User: The target is a bacterial methylated-DNA--protein-cysteine methyltransferase: MDPLAEQLARELSEWFAGARRDFDLPLALRGTPFQRSVWEALRAIPYGAVQSYGELAKSLGKPDAVRAVGAANGRNPVSIVVPCHRVIGANGSLTGYAGGLERKRFLLALEQGQAPEAQGELFG

The starting design is a 65-residue minibinder: SKYDPVDLAVRAVKILARKIAKIKDKKEALKRLSNLKNLVKVRMNEQKGMKEALKYVDEVEKRIQ

Predicted complex (target, then binder):
């Protein structure tokens, strides 16, 4: 019996189908204090919304740490649950996403109701 | 540890792959496994445990082809 893994599997399926906007899963994220602050700030970005790397850095009280924020965003240990895909370039650019731009576009489109092939089906 | 986020993600991916494998429509099951592999690949370079998840999904895919 693996109730925590069953919870994550269920919540991911619900998220993919458009039925879940936030994750209830308890997580203990390991990293430097700075990395954890970035990851917690990512979790505050609402479903379907985005922030720039600069806006995220400013919200942390560290407006000149934009590259460090980007690096921490890229080291996110749990994709989707910690929504690193919701951070974009200042001009709307999707550059810098470790999983590739195609995957980032798909995740953003899904959250904005623009990926209908995913709704109602697991990953599909 | 069983509460580590990466280990948890690997276990959840295995659960999803097993559920997908039970879908009777093989074409649909293979489509969903491909999508699951794409999500796993997003984090593979930074999370060595995700290589295990990818291998598991590949094996499930081979069994139903």
């Amino acid at each position: 019996m693996d109730p925590l893994a069953e919870q994550l599997a269920r919540e991911l399926s619900e998220w993919f189908a458009g039925a879940r906007r936030d994750f209830d899963l308890p997580l203990a994220l390991r990293g430097t204090p700075f990395q954890r602050s970035v990851w917690e700030a990512l979790r505050a970005i609402p479903y379907g919304a985005v922030q720039s790397y600069g806006e995220l850095a400013k919200s942390l009280g560290k407006p000149d740490a934009v590259r460090a924020v980007g690096a921490a965003n890229g080291r996110n240990p749990v994709s989707i649950v910690v929504p690193c895909h919701r951070v974009i370039g200042a001009n709307g650019s999707l550059t810098g996403y470790a999983g590739g731009l195609e995957r980032k576009r798909f995740l953003l489109a899904l959250e904005q109701g623009q990926a209908p092939e995913a709704q109602g089906e697991l990953f599909g | 540890s069983k509460y580590d986020p990466v280990d948890l993600a690997v276990r959840a991916v295995k659960i999803l792959a097993r559920k997908i494998a039970k879908i009777k429509d093989k074409k649909e099951a293979l489509k969903r496994l491909s999508n699951l592999k794409n999500l796993v690949k997003v984090r593979m370079n930074e999370q060595k445990g995700m290589k295990e998840a990818l291998k598991y999904v590949d094996e499930v895919e081979k069994r139903i082809q």

How does it sit?

Advisor: Its first helix lies along target L4, A5, L8 and A9, with salt bridges from binder R11 to target D2 and binder K19 to target E6. Its second helix runs from target L122 and F123 toward S79, I80 and R103. All structures and binding effects here are computed, and none is experimentally tested.

User: Binder K41 has no stable contact, while R43 hydrogen-bonds to target N76 and S79. Do K41→H and R43→L tighten binding?

Advisor: Yes, predicted binding improves, making this the current lead. H41 grazes target R103, while L43 nestles against L12, V78 and I80 and forms a backbone hydrogen bond with S79. Leucine plausibly suits that hydrophobic patch, though the edits are not separated.

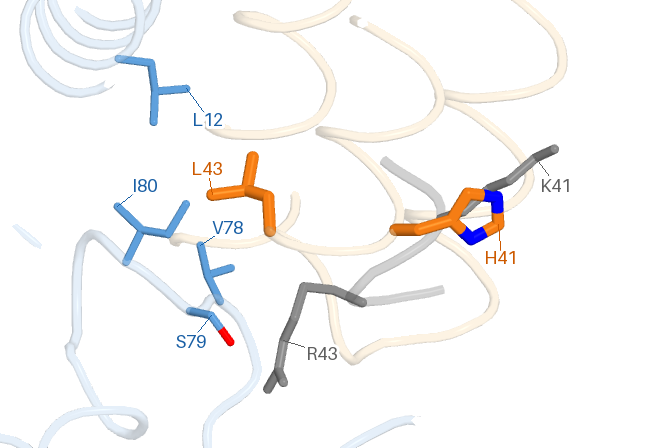
R43→L and K41→H near target L12, V78, S79 and I80, with old side chains gray, new ones orange and target residues blue. Here and below, any dashes link polar atoms that lie close in one sampled model; only those that persist from model to model count as bonds in the text.

User: Binder R32 skims target E121 through G124, and L43 occupies that patch. Is binding better or worse after R32→F and L43→S?

Advisor: Worse, the prediction suggests. F32 lies closer against the target's tail, but S43 loses L12 and V78, and that lost packing may outweigh the gain.

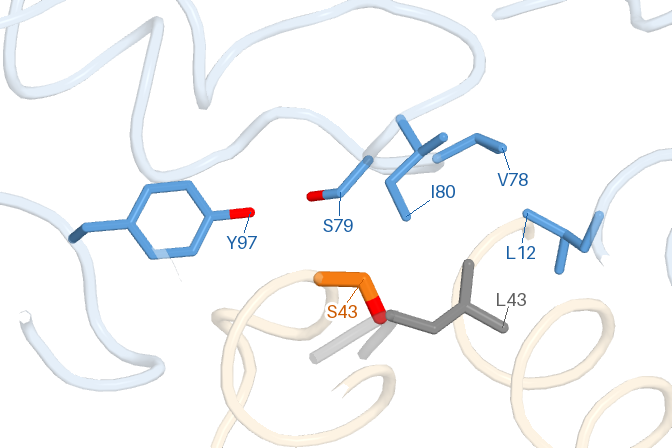
L43→S near target L12, V78, S79 and I80.

User: Binder L8 touches target L4, A5 and L8, and R11 pairs with D2. Claim: L8→F with R11→H beats the current lead. Agree?

Advisor: Disagree; predicted binding is far worse. F8 shifts to target L4 and L27, and H11 meets A5 without the salt bridge. Extra bulk and lost charge could both hurt.

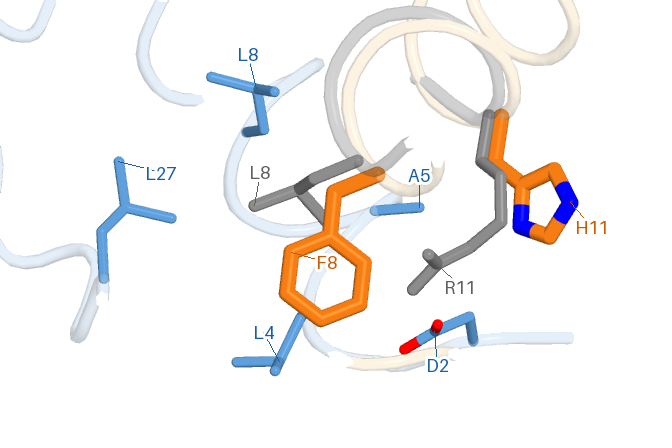
L8→F and R11→H near target D2, L4, A5, L8 and L27.

User: Binder Y3 contacts target L4 and P26 through A28, while D4 brushes A28 and R30. Is Y3→D with D4→E a gain in affinity?

Advisor: No, expected affinity falls. D3 has no lasting contact and E4 only grazes target R30. Binder L39 also loses target F123, so the cause may not be local.

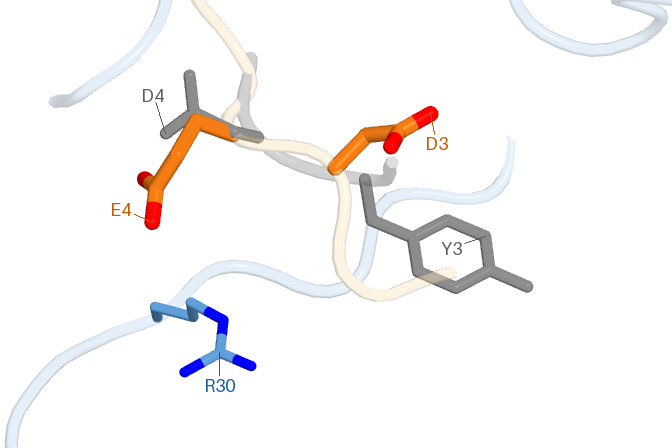
Y3→D and D4→E near target R30.

User: Binder S1 lightly touches target A28, as L36 does L122 and F123. Do S1→L and L36→F help it stick?

Advisor: No, modelled binding weakens. L1 skims target P26 and F36 finds no steady partner, so the added hydrophobic surface apparently buys little.

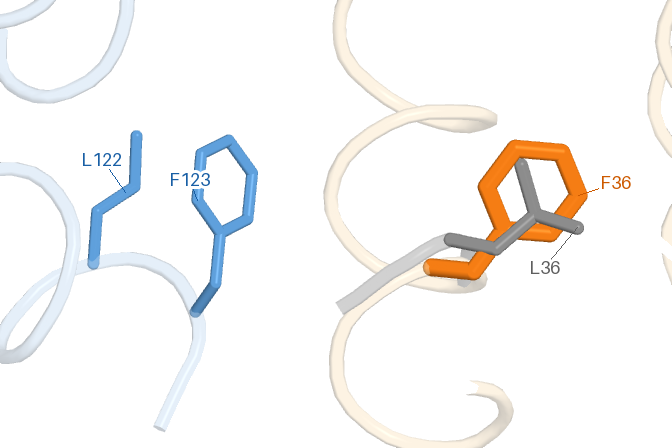
L36→F near target L122 and F123.

User: Binder P5 rests on target P77 and V78, and L43 on L12, V78 and I80. Better or worse after P5→V and L43→Y?

Advisor: Worse, as computed. V5 reaches target L27 and L29, and Y43 adds L8 and V81, though binder L39 loses target F123. Contacts alone do not explain the drop; tyrosine may crowd the site.

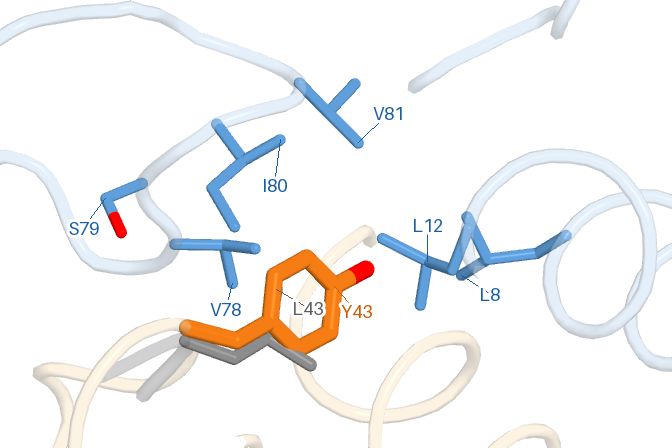
L43→Y near target L8, L12, V78, I80 and V81.

User: Binder L39 meets target F16, L122 and F123, beside L43's patch. Claim: L39→Y with L43→V binds better.

Advisor: Disagree; it is predicted to bind worse. Y39 trades the target's tail for L12, and V43 retains just the backbone bond to S79. Valine seems too short for the patch.

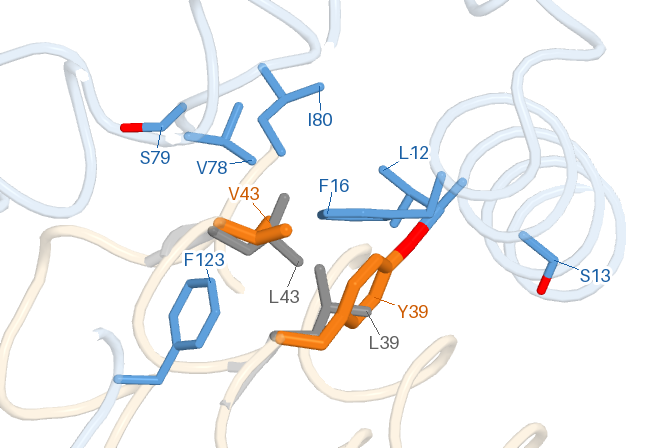
L43→V and L39→Y near target L12, F16, S79 and F123.

User: Binder Y3 lies against target L4 and P26 through A28, and N45 hydrogen-bonds to N76, P77 and S79. Do Y3→D and N45→P raise affinity?

Advisor: No, predicted affinity is about unchanged, so the current lead stays. D3 just brushes target A28, and P45 brushes S79. Either the old contacts are dispensable or the edits offset each other.

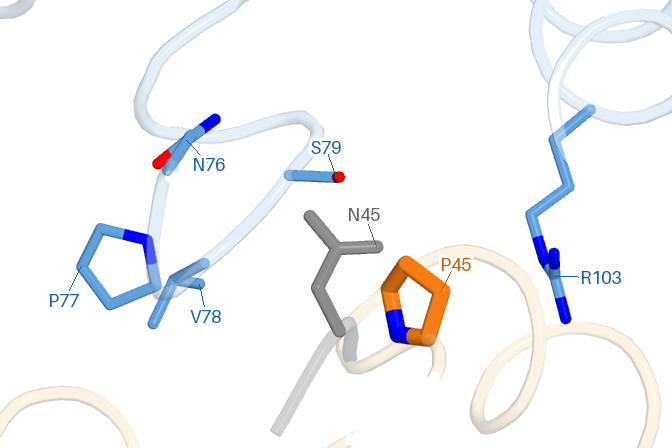
N45→P near target N76, P77 and S79.

User: Binder K2 grazes target L4, and R11 bridges to D2. Do K2→N and R11→V strengthen binding?

Advisor: No, binding is expected to suffer. N2 skims target A28, and V11 touches A5 but cannot pair with D2, probably the costlier change.

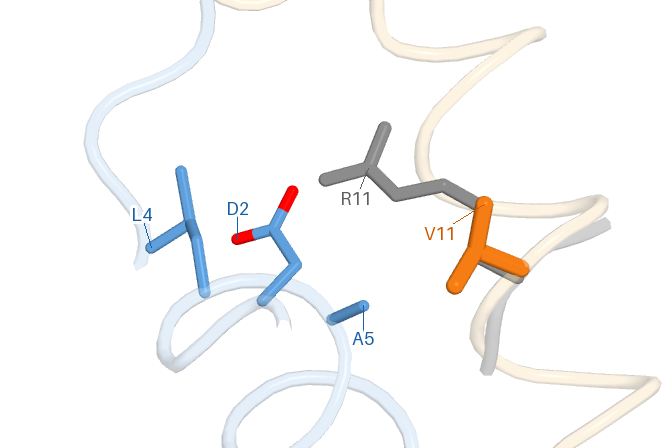
R11→V near target D2, L4 and A5.

User: Binder A9 faintly contacts target L8 and V78, and R11 holds D2. Better or worse after A9→L and R11→Y?

Advisor: Far worse in the model. L9 leans on target L8, while Y11 only skims D2 and A5. Losing the salt bridge again accompanies a decline, though L9's bulk may contribute.

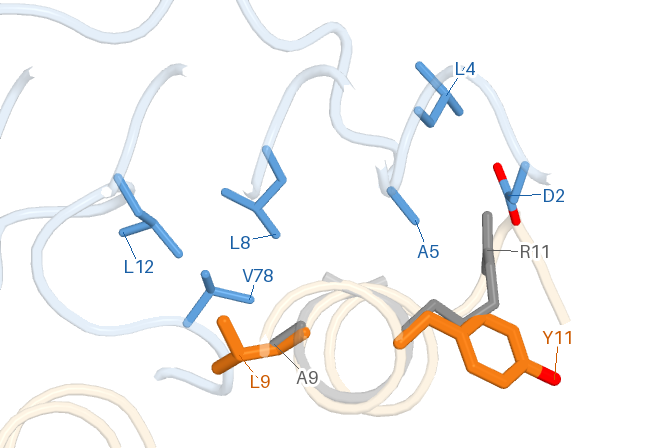
R11→Y and A9→L near target D2, A5, L8 and V78.

User: Binder A12 sits against target L8 and A9, and K19 pairs with E6. Claim: A12→K with K19→Y is the better binder.

Advisor: Disagree; the prediction is far worse, with no reliable placement of the binder. New contacts cannot be read, but a long, charged lysine probably fits badly between closely spaced helices.

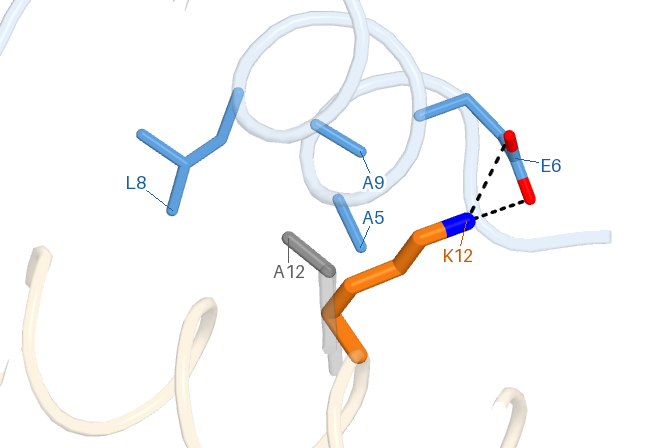
A12→K near target A5, E6, L8 and A9.

User: Binder L8 touches target L4, A5 and L8, while N45 bonds to N76, P77 and S79. Do L8→I and N45→P gain affinity?

Advisor: Yes, computed affinity improves, and both join the current lead. I8 keeps target L4 and L8, and P45 settles against A98. Isoleucine may fit more snugly and proline may steady the loop, but neither is tested alone.

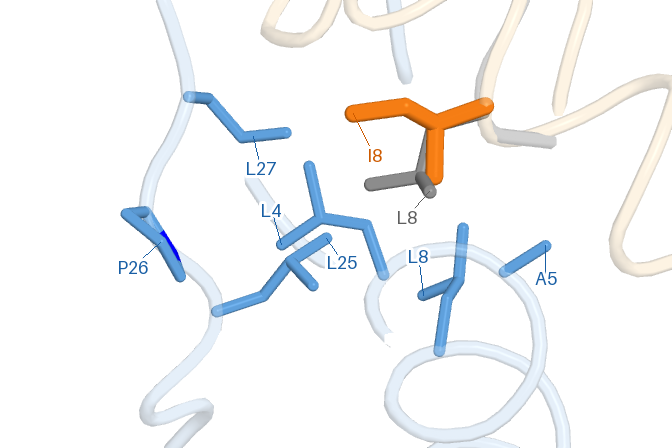
L8→I near target L4, A5 and L8.

User: Binder Y3 contacts target L4, P26 and A28; V42 contacts I80, Y97, R103 and F123 and bonds to S79. Do Y3→D and V42→M improve binding?

Advisor: Yes, the prediction improves, and both are carried forward. D3 merely brushes target R30. M42 extends to F16, R103, F106 and L107, with a backbone hydrogen bond to Y97. Flexible methionine plausibly fills this hydrophobic pocket, though its share is not isolated.

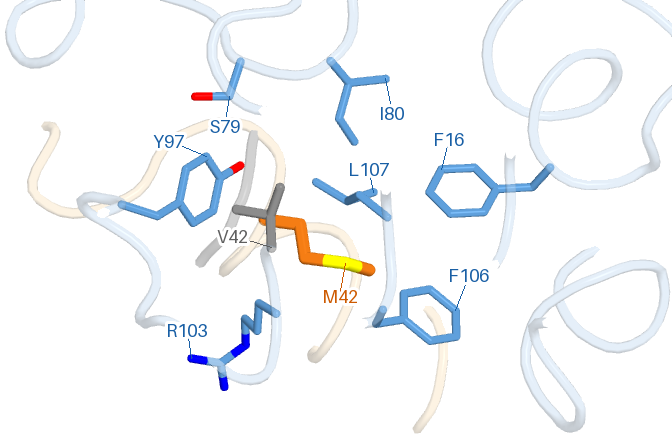
V42→M near target F16, Y97, R103, F106 and L107.

User: Binder A12 now meets target A5, L8 and A9, and R32 lies along the tail, bonding to the backbone of E121 and F123. Better or worse after A12→Y and R32→L?

Advisor: Predicted to be far worse. Y12 reaches target L12, but binder I15 loses A5, E6 and A9, as though the ring wedges the helices apart. L32 keeps only target L122.

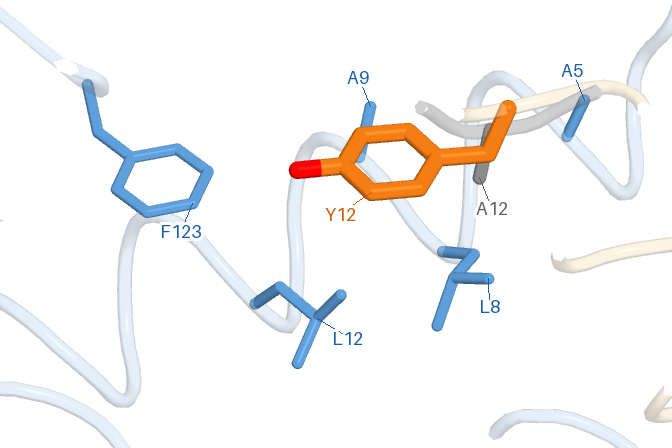
A12→Y near target A5, L8, A9 and L12.

User: Binder L43 covers target L12 and V78, and Q47 skims N76 and P77. Claim: L43→G with Q47→A beats the current lead.

Advisor: Disagree; modelled binding drops sharply. G43 keeps only the backbone bond to target S79, and A47 has no stable contact. Glycine likely leaves a cavity and loosens the helix.

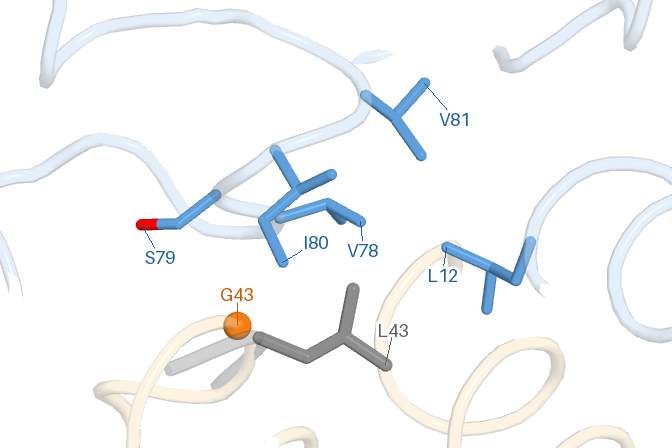
L43→G near target L12, V78 and S79.

User: Binder H41 rests on target R103, and M42 reaches F16, R103, F106 and L107. Do H41→V and M42→L raise affinity?

Advisor: No, predicted affinity decreases. V41 still meets target R103, but L42 loses F16, L107 and the Y97 bond. Branched leucine seems to lack methionine's reach.

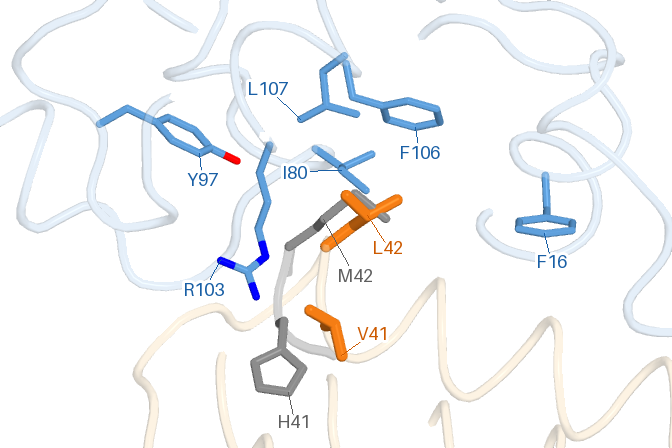
M42→L and H41→V near target F16, Y97, R103, F106 and L107.

User: Binder M42 fills that pocket, and L43 covers target L12 and V78. Do M42→G and L43→S make it stick better?

Advisor: No, expected binding is much weaker. G42 only grazes target S79, R103 and L107, while S43 contacts just S79 and I80. Both hydrophobic anchors are gone, which likely explains the large loss.

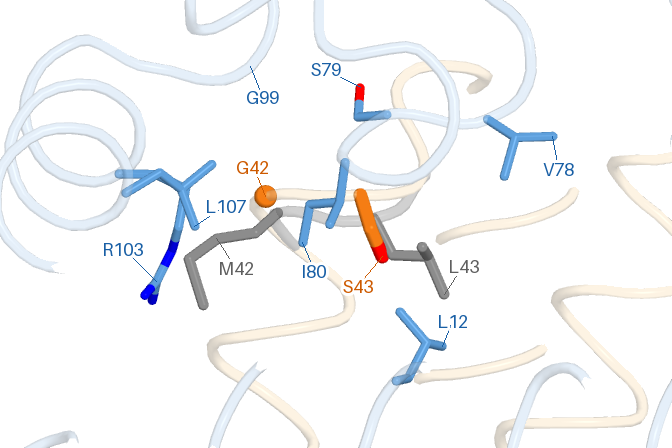
M42→G and L43→S near target L12, V78, S79, R103 and L107.

User: Binder P45 lies on target A98 and G99, near M42's pocket. Better or worse after M42→L and P45→A?

Advisor: Worse, by prediction. L42 again holds only target R103 and F106, and A45 just brushes R103. The repeated decline suggests leucine underfills the pocket, although losing proline may also matter.

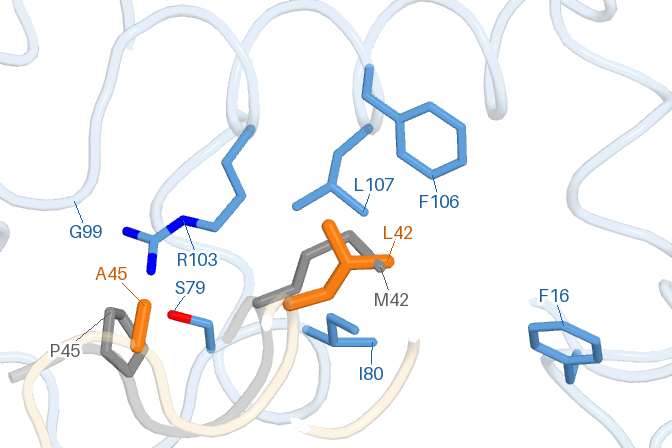
M42→L and P45→A near target F16, G99, R103, F106 and L107.

User: Which design comes out best, and what does this target want?

Advisor: The best carries Y3→D, L8→I, K41→H, V42→M, R43→L and N45→P. It has a confidently modelled interface and is predicted to bind far better than the start.

Its sequence is: SKDDPVDIAVRAVKILARKIAKIKDKKEALKRLSNLKNLVHMLMPEQKGMKEALKYVDEVEKRIQ

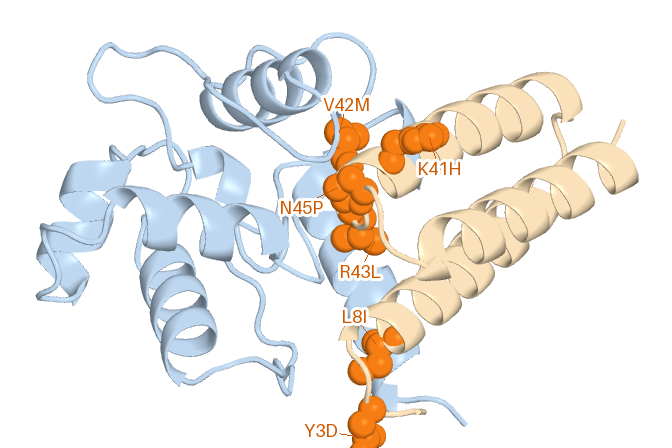
The final complex, with target pale blue, binder pale orange and side chains changed from the start as orange spheres.

Every step pairs two edits, so individual preferences are inferences. The predictions favor two hydrophobic anchors on the binder: long, flexible M42 among target F16, F106 and L107, and medium-sized L43 against target L12 and V78. On the first helix, they favor aliphatic I8 against target L4 and L8, small A12 where the helices meet, and positive R11 opposite target D2. Binder R32 and L39 hold the target's tail, and P45 suits target A98 and G99.

They disfavor bulk at binder position 12, losing the charge at 11, leucine or glycine at 42, and smaller residues or tyrosine at 43. New aromatic rings at 8, 32, 36 and 39 also appear only in variants predicted to bind worse.